# A nanobody interface with a bacterial heavy-metal-associated domain

The surface covered by this nanobody is a largely nonpolar patch on a bacterial heavy-metal-associated domain-containing protein, formed from helical segments, a short loop and the neighboring strands. Every structure and outcome described here comes from computation, with no binding measurement behind it.

Target sequence: MNDTALKNKVIQTLLDIIPHLEIAHHIPGRIRLRISFSGIESLQGVDLGNHVNQIPGILSVRVNALALSAVVEYDPERLDPGLWEALAGLKDRPEQTKEVVDRLLALWG

Starting nanobody sequence: QVQLVESGGGSVQPGGSLRLSCVVSGYTFSINATGWFRQVPGKGLEWVSGIDRRSGSTYYADSVKGRFTISQDNAKNTVYLQMNSLKPEDTAMYYCAAVRIIPGTSTFYLYWGKGTQVTVSS

Backbone model:
């Protein structure tokens, strides 16, 4: 197994889906996301357990494709709630992508 | 294979009502949710409404809240969209969609009907 390759696949999956996301509701440990239809289409056939659940601190991801939404449960002591806000803001501030990716990679230690 | 057949479209005047139906067949035991999308000429697909098959929870786009009602009759594998207070901007081809979740995974697939036309004109 190549840990760098797994991390890169996870990060790229997040970067590909982020333009399709908006935070609908967020408390520490639980976030509800709105997803565009094109984002929902891109998630078809994707085994989220092999991608998103590999991120340290993620506990579960549930997608409701016909409500265009997802709910993520996470450990806020492991995954800083502010990182979600930074990720959601990348569509408006794409120049911050490297800094946010560096924060994501730091989750693995 | 999952098949979806829509019916109930037609022409109405503004303020009128229509009821769309969607009959779902094939692998229906693995269908988790159904819903409606629409396509206005010159625009992309717009999500309209959805219903979770087991819980009965319903979801609506802001543009239709209070005017449209989604419901289901699971004994008939049928989903309905009651459309009241119709406006010219509701004119579109309406598509039924279904979500199949692969048991034991987070993997899902969407299935589509061929659509039914709704036209609202003064």
């Amino acid at each position: 197994m190549n840990d760098t390759a797994l991390k890169n696949k996870v990060i790229q999956t997040l970067l590909d889906i982020i333009p399709h996301l908006e935070i609908a509701h967020h408390i520490p440990g639980r976030i509800r996301l709105r997803i565009s239809f094109s984002g929902i289409e891109s998630l078809q056939g994707v085994d989220l357990g092999n991608h998103v659940n590999q991120i340290p601190g993620i506990l579960s991801v549930r997608v409701n494709a016909l409500a265009l939404s997802a709910v993520v449960e996470y450990d806020p002591e492991r995954l800083d709630p502010g990182l979600w806000e930074a990720l959601a803001g990348l569509k408006d501030r794409p120049e911050q992508t490297k800094e946010v990716v560096d924060r994501l990679l730091a989750l693995w230690g | 294979q999952v098949q979806l057949v829509e019916s109930g479209g037609g022409s109405v005047q503004p303020g009128g009502s229509l009821r769309l139906s969607c009959v779902v067949s094939g692998y229906t035991f693995s269908i988790n949710a159904t819903g409606w999308f629409r396509q206005v000429p010159g625009k992309g697909l717009e999500w309209v409404s959805g219903i979770d098959r087991r819980s009965g929870s319903t979801y609506y786009a802001d543009s239709v809240k209070g005017r449209f009602t989604i419901s289901q009759d699971n004994a008939k594998n049928t989903v309905y969209l009651q459309m009241n207070s119709l406006k010219p901007e509701d004119t579109a081809m309406y598509y039924c969609a279904a979500v199949r979740i692969i048991p034991g995974t987070s993997t899902f697939y969407l299935y589509w009907g061929k659509g039914t036309q709704v036209t609202v004109s003064s």

Residues are numbered sequentially along each chain, without an antibody numbering scheme. In the starting complex, the binder's CDR3 lies along the target from Ile40 to Gly49. Binder Ala33, Trp47, Tyr59 and Val99 gather around target Leu66 to Leu68, and framework residues cover target Phe37. Each variant is made from, and compared with, the baseline, meaning the best design up to that point. Replacements always refer to binder residues.

## CDR1 and the CDR3 contacts

Judged against the baseline, Thr34Ser confers no appreciable change in predicted binding. Threonine at this CDR1 position only grazes target Leu66, and serine does the same. The missing methyl group appears to matter little, and the starting design remains the baseline.

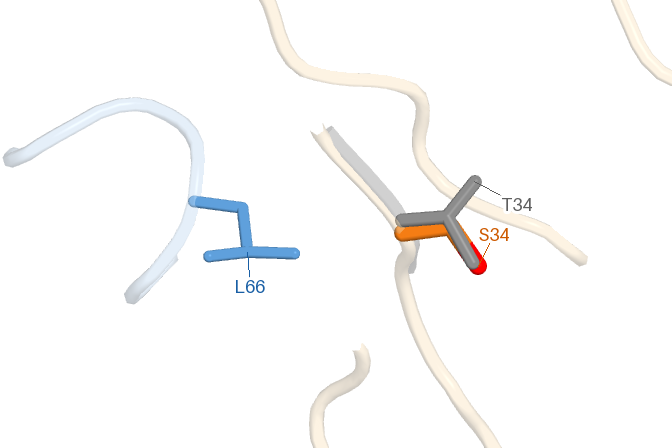
Thr34Ser beside target Leu66, with the old side chain in gray, the new one in orange and target residues in blue. These views use one predicted model apiece and draw its polar contacts as dashes; some don't hold up in repeat predictions, and the text doesn't count them.

Relative to the baseline, Phe108Val seems to disfavor complex formation in the model. The CDR3 phenylalanine rests against target Ile40, Leu43, Gln44 and Ala65, while its backbone hydrogen-bonds to that of Gly45. The variant cannot be placed reliably on the target. Valine is also hydrophobic, but probably too short to span this site.

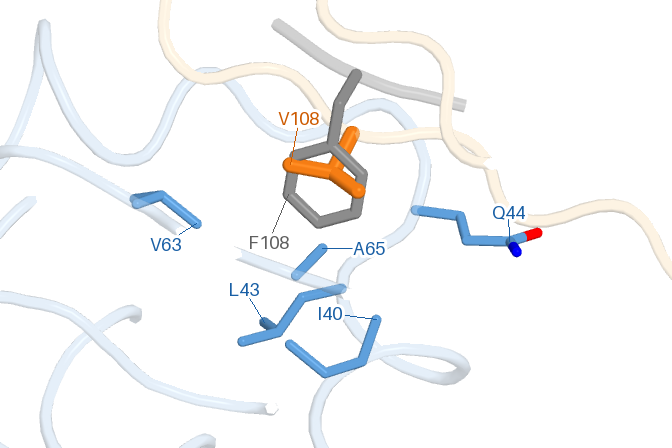
Phe108Val with target Ile40, Leu43, Gln44, Val63 and Ala65.

Against the baseline, Val99Asp is predicted to lose on binding. Val99, in CDR3, makes a nonpolar contact with target Leu66, and the aspartate variant has no dependable bound arrangement. A carboxylate held so close to the backbone may be shielded from water without finding a partner.

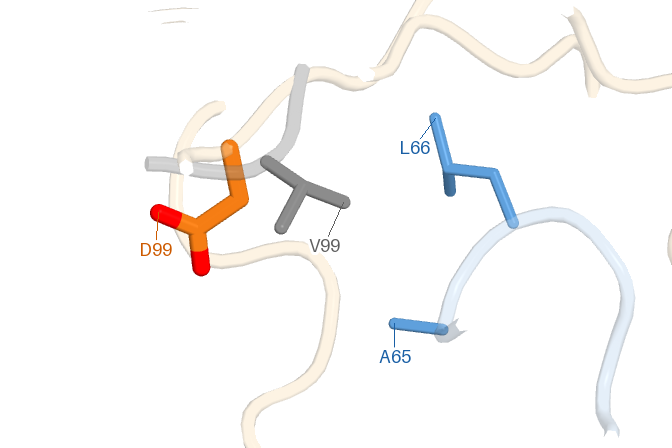
Val99Asp, overlaid on the baseline pose, with target Ala65 and Leu66.

The variant combining Gly35Arg and Val99Ala is expected to bind the target less strongly than the baseline. Gly35 in CDR1 lies at the margin of target Leu66, which Val99 touches directly. The new complex is too uncertain to interpret. Arginine could crowd the leucine and alanine could leave it less covered, but the two effects cannot be separated.

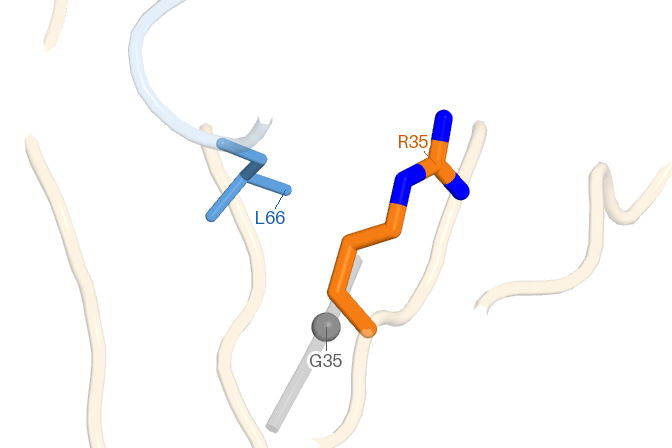
Gly35Arg near target Leu66.

Versus the baseline, Tyr59Ala with Ser106Arg binds worse in the prediction. Tyr59 in CDR2 covers target Ala67, and Ser106 in CDR3 hydrogen-bonds to the backbone of target Leu48 and Gly49. No trustworthy placement emerges for the variant. Removing the ring, or exchanging a small hydroxyl for a long charged group, could each be responsible.

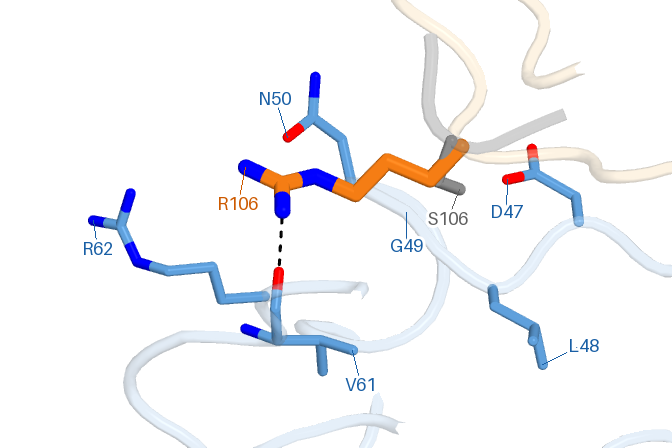
Ser106Arg with target Asp47, Leu48, Gly49, Asn50, Val61 and Arg62.

When Ser106Gly, Thr107Leu and Phe108Pro are modeled together, the complex is destabilized. The original CDR3 segment follows the target's Gly45 loop and the residues on either side, whereas the variant's position is unresolved. Proline lacks both an aromatic ring and a backbone NH, making it a plausible cause, though glycine also removes a hydroxyl and adds flexibility. The starting design is still the baseline.

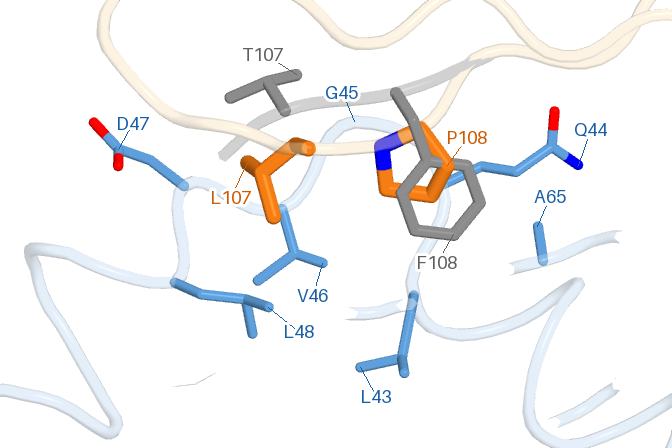
Phe108Pro and Thr107Leu, overlaid on the baseline pose, with target Leu43 to Leu48 and Ala65.

Judged against the baseline, Ser106Leu with Phe108Trp confers improved predicted binding. Leu106 gives up the serine's hydrogen bonds and instead lies against target Leu48, Gly49 and Val61. Trp108 keeps the backbone bond to target Gly45 and the contacts with Ile40, Leu43 and Gln44. It no longer touches Ala65, but reaches Leu48 and Val63 and hydrogen-bonds to the Ile40 backbone. Nearby, binder Thr107 gains a bond to the target Val46 backbone, and binder Leu110 meets target Ile40.

The two larger side chains appear to cover a continuous nonpolar surface, although their separate contributions are unknown. Both enter the baseline.

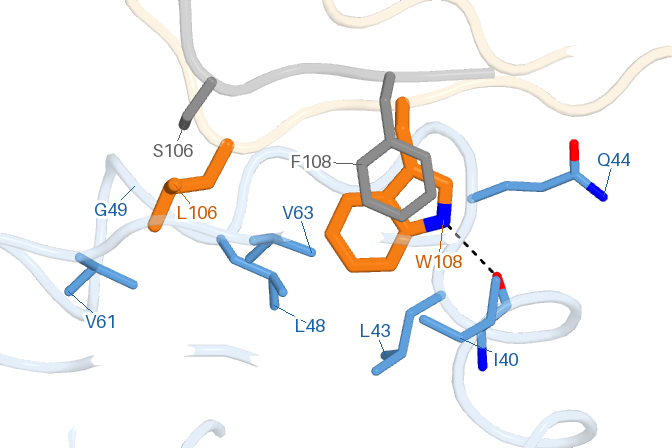
Phe108Trp and Ser106Leu with target Ile40, Leu43, Gln44, Leu48, Gly49, Val61 and Val63.

## The target surface from Val63 to Ala67

Relative to the baseline, the combination of Tyr59Trp, Val99Glu and Thr107Ile seems to favor formation of the modeled complex. Trp59 stays on target Ala67 and trades a hydrogen bond to Asn64 for packing against it. Glu99 preserves contact with target Ala65 and Leu66 and adds a hydrogen bond to the Ala65 backbone. Ile107 touches target Gly45 and Asp47, abandoning Val46. Binder Trp47 loses its packing with target Leu66, as does binder Leu110 with target Ile40.

Glutamate's extra methylene may let it reach a backbone NH that aspartate cannot, but no single replacement can be credited. All three are carried forward.

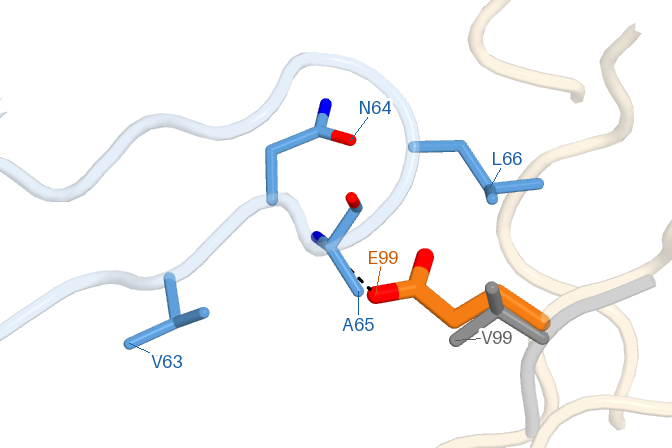
Val99Glu with target Val63, Asn64, Ala65 and Leu66.

Against the baseline, Ile101Lys likely wins on predicted binding. Isoleucine at this CDR3 position only brushes target Val63, whereas lysine forms a hydrogen bond to its backbone. A long, flexible side chain ending in a donor seems suited to reaching the carbonyl of this strand residue. Lys101 joins the baseline.

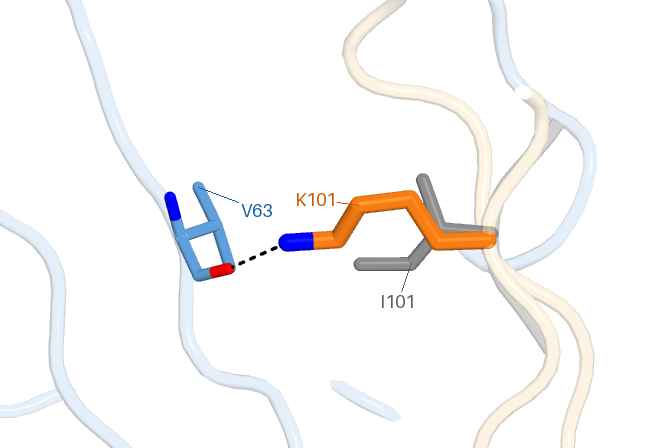
Ile101Lys beside target Val63.

The Gly50Ala variant is computed to bind the target more strongly than the baseline. The added CDR2 methyl group turns a marginal approach to target Leu66 into direct packing, probably by filling a small gap. Binder Glu99 also gains a hydrogen bond to the Leu66 backbone. Binder Trp59 loses contact with target Asn64, and the bond from binder Lys101 to target Val63 disappears, so that bond is not a fixed feature of the interface. Ala50 is retained.

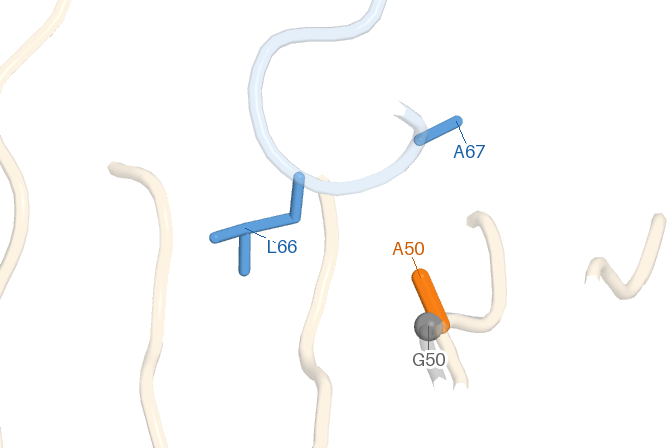
Gly50Ala with target Leu66 and Ala67.

Versus the baseline, Ala33Tyr is predicted to bind far worse. Alanine in CDR1 touches target Leu66. Tyrosine keeps that contact and adds Asn64, while binder Leu110 loses its contact with Leu66. These changes alone hardly explain so large a penalty, but the ring may disturb the close fit around the target leucine.

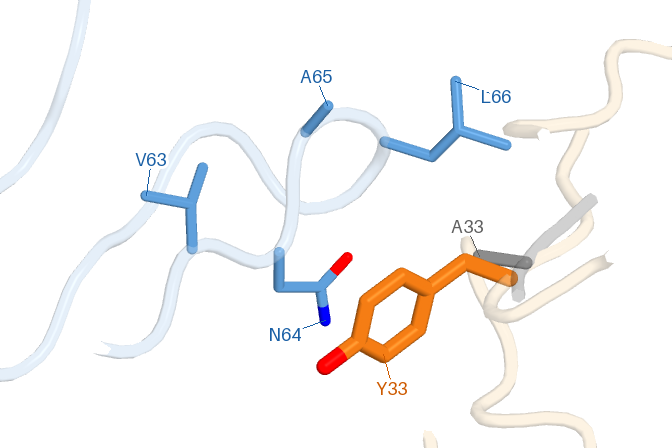
Ala33Tyr with target Val63, Asn64, Ala65 and Leu66.

## CDR2, CDR3 and the target's Phe37 to Gln44 face

When Asp52Phe and Trp108Tyr are modeled together, the complex is destabilized. Asp52 in CDR2 is only just within reach of target Asn64, and phenylalanine settles against both Asn64 and Ala67. Tyr108 keeps the hydrogen bonds to target Ile40 and Gly45 but falls short of Leu48 and Val63. Binder Leu110 also loses target Phe37. Reduced nonpolar coverage may outweigh the new CDR2 contacts, though Phe52 could carry its own cost.

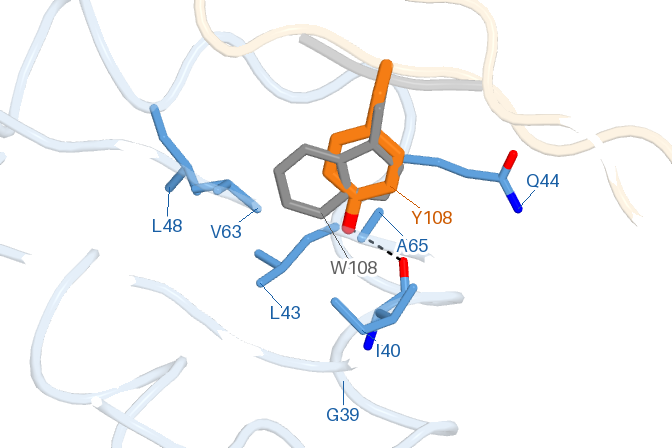
Trp108Tyr with target Ile40, Leu43, Gln44, Leu48, Val63 and Ala65.

Judged against the baseline, Leu110Asn confers greatly diminished predicted binding. This CDR3 leucine bridges target Phe37, Gln44 and Leu66, and its backbone hydrogen-bonds to Gln44. With asparagine, the model finds no convincing way to seat the binder. A polar amide of similar size is probably a poor substitute between two hydrophobic target side chains.

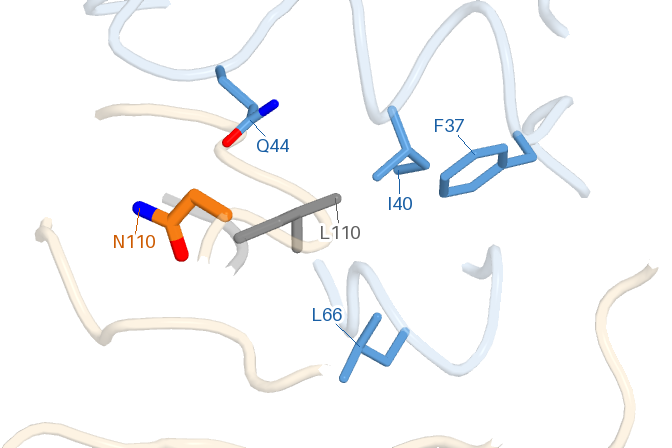
Leu110Asn, overlaid on the baseline pose, with target Phe37, Ile40, Gln44 and Leu66.

Relative to the baseline, Trp59Phe with Trp108Tyr seems to disfavor the predicted complex. Phe59 covers target Ala67 as tryptophan does. Tyr108 again misses target Leu48 and Val63, and binder Leu110 again loses target Phe37. The same pattern in two variants points toward position 108, although the tyrosine replacement is never tested alone.

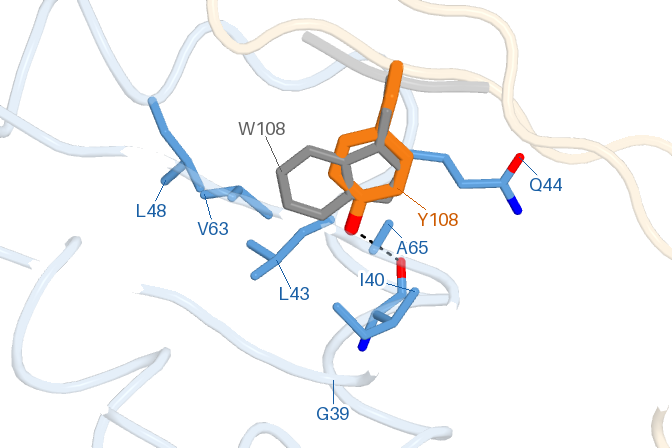
Trp108Tyr with target Gly39, Ile40, Leu43, Gln44, Leu48, Val63 and Ala65.

Against the baseline, the combination of Trp59Gln, Glu99Ser and Trp108Gln is expected to lose heavily on binding. It removes the ring over target Ala67, the carboxylate bonded to the Ala65 and Leu66 backbone, and the indole spanning Ile40 to Val63. The variant's binding geometry is left undetermined. These smaller polar groups presumably cannot supply the same reach or nonpolar surface, but their individual costs are unknown.

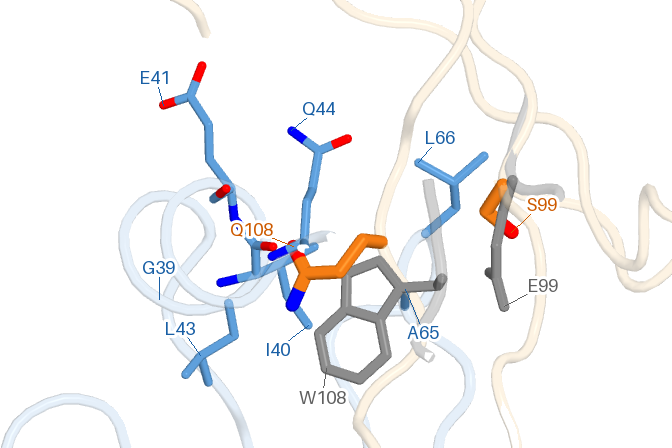
Trp108Gln and Glu99Ser, overlaid on the baseline pose, with target Ile40, Leu43, Gln44, Ala65 and Leu66.

## Around target Leu66 and Ala67

The variant carrying Thr34Ile, Gly35Arg and Leu110Ile is predicted to bind much less strongly than the baseline. Ile34 makes no consistent target contact. Arg35 presses against target Ala65 and Leu66 and hydrogen-bonds to the Ala65 backbone. Ile110 keeps target Phe37 and the bond to Gln44, but trades its packing with Gln44 and Leu66 for Ile40.

Binder Trp59 gains contact with target Leu66, and binder Trp112 a bond to target Glu41. However, binder Phe37 and Ala50 lose Leu66, and binder Trp47 loses its bond to that residue's backbone. The arginine may push the leucine out of its pocket, consistent with the earlier Arg35 variant, though neither isolates it.

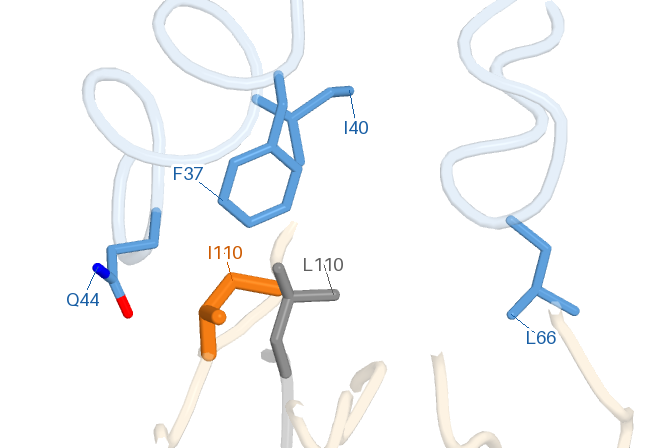
Leu110Ile with target Phe37, Ile40, Gln44 and Leu66.

Versus the baseline, Trp59Tyr binds about equally well in the model. Either ring covers target Ala67, so the larger indole seems unnecessary here. This suggests that the earlier three-way gain owes more to positions 99 or 107, although the background has since changed. The baseline keeps Trp59.

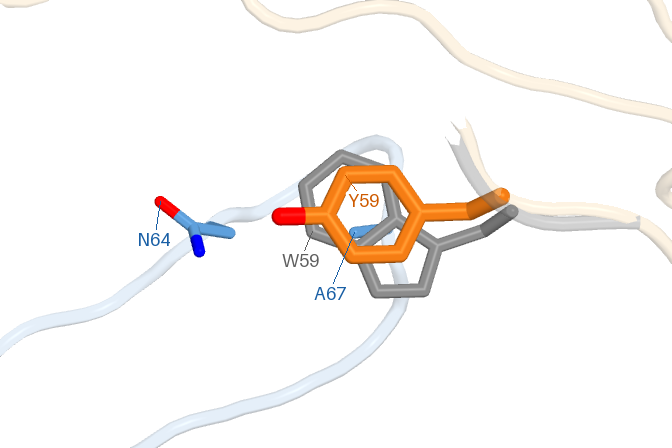
Trp59Tyr with target Asn64 and Ala67.

When Ala50Gly, Glu99Ala and Ile107Thr are modeled together, the complex is destabilized. Gly50 is left with only a glancing contact to target Leu66. Ala99 still touches Leu66 but loses Ala65 and both hydrogen bonds to the target backbone. Thr107 stays on target Gly45 and shifts from Asp47 to Val46. Binder Trp47 gains target Ala67 and binder Asp52 bonds to target Asn64, while binder Leu110 loses Leu66. A looser enclosure of Leu66 is a plausible explanation, in keeping with the earlier Gly50Ala result. The baseline is unchanged.

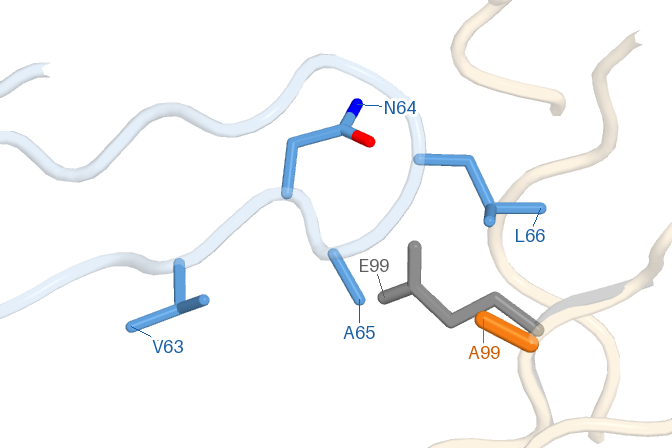
Glu99Ala with target Val63, Asn64, Ala65 and Leu66.

## The resulting interface

The best design overall carries Gly50Ala, Tyr59Trp, Val99Glu, Ile101Lys, Ser106Leu, Thr107Ile and Phe108Trp. It is predicted to bind far better than the starting nanobody, and its interface is modeled with confidence.

Final nanobody sequence: QVQLVESGGGSVQPGGSLRLSCVVSGYTFSINATGWFRQVPGKGLEWVSAIDRRSGSTWYADSVKGRFTISQDNAKNTVYLQMNSLKPEDTAMYYCAAERKIPGTLIWYLYWGKGTQVTVSS

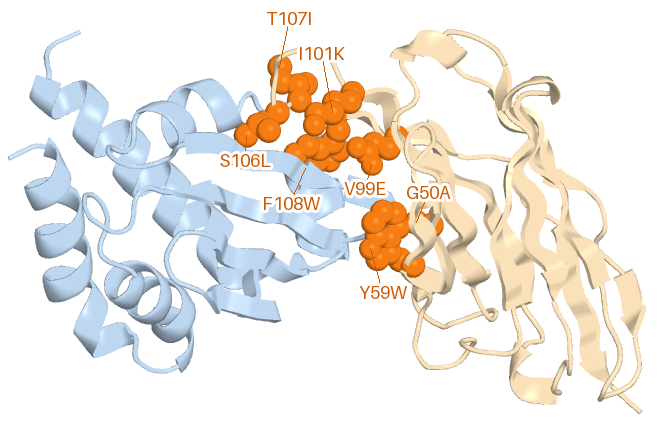
The whole final complex, with the target in pale blue, the binder in pale orange and side chains that differ from the start as orange spheres.

The predictions favor a binder that closely encloses target Leu66. Alanines at binder positions 33 and 50 suit this pocket, alongside framework Phe37 and the hydrogen bond from Trp47. Glutamate at 99 reaches the backbone of target Ala65 and Leu66. Leucine at 110 links target Leu66 to target Phe37, which binder Phe37, Leu45 and Trp112 also cover.

The adjoining nonpolar surface favors large hydrophobic CDR3 residues: tryptophan at 108, extending from target Ile40 to Leu48 and Val63, together with leucine at 106 toward Val61. Backbone hydrogen bonds from binder positions 108 and 110 hold the target's Gly45 and Gln44, with Ile107 lying along the same loop. Lysine is preferred to isoleucine at 101, although its contact does not persist. Position 59 accepts tyrosine or tryptophan over target Ala67, and position 34 accepts threonine or serine.

The predictions argue against a bulky ring at 33, aspartate at 99, a smaller side chain at 108 and a polar amide at 110. Arginine at 35 is also suspect, though it appears only in combinations. New contacts do not appear to compensate when the fit around target Leu66 is disturbed.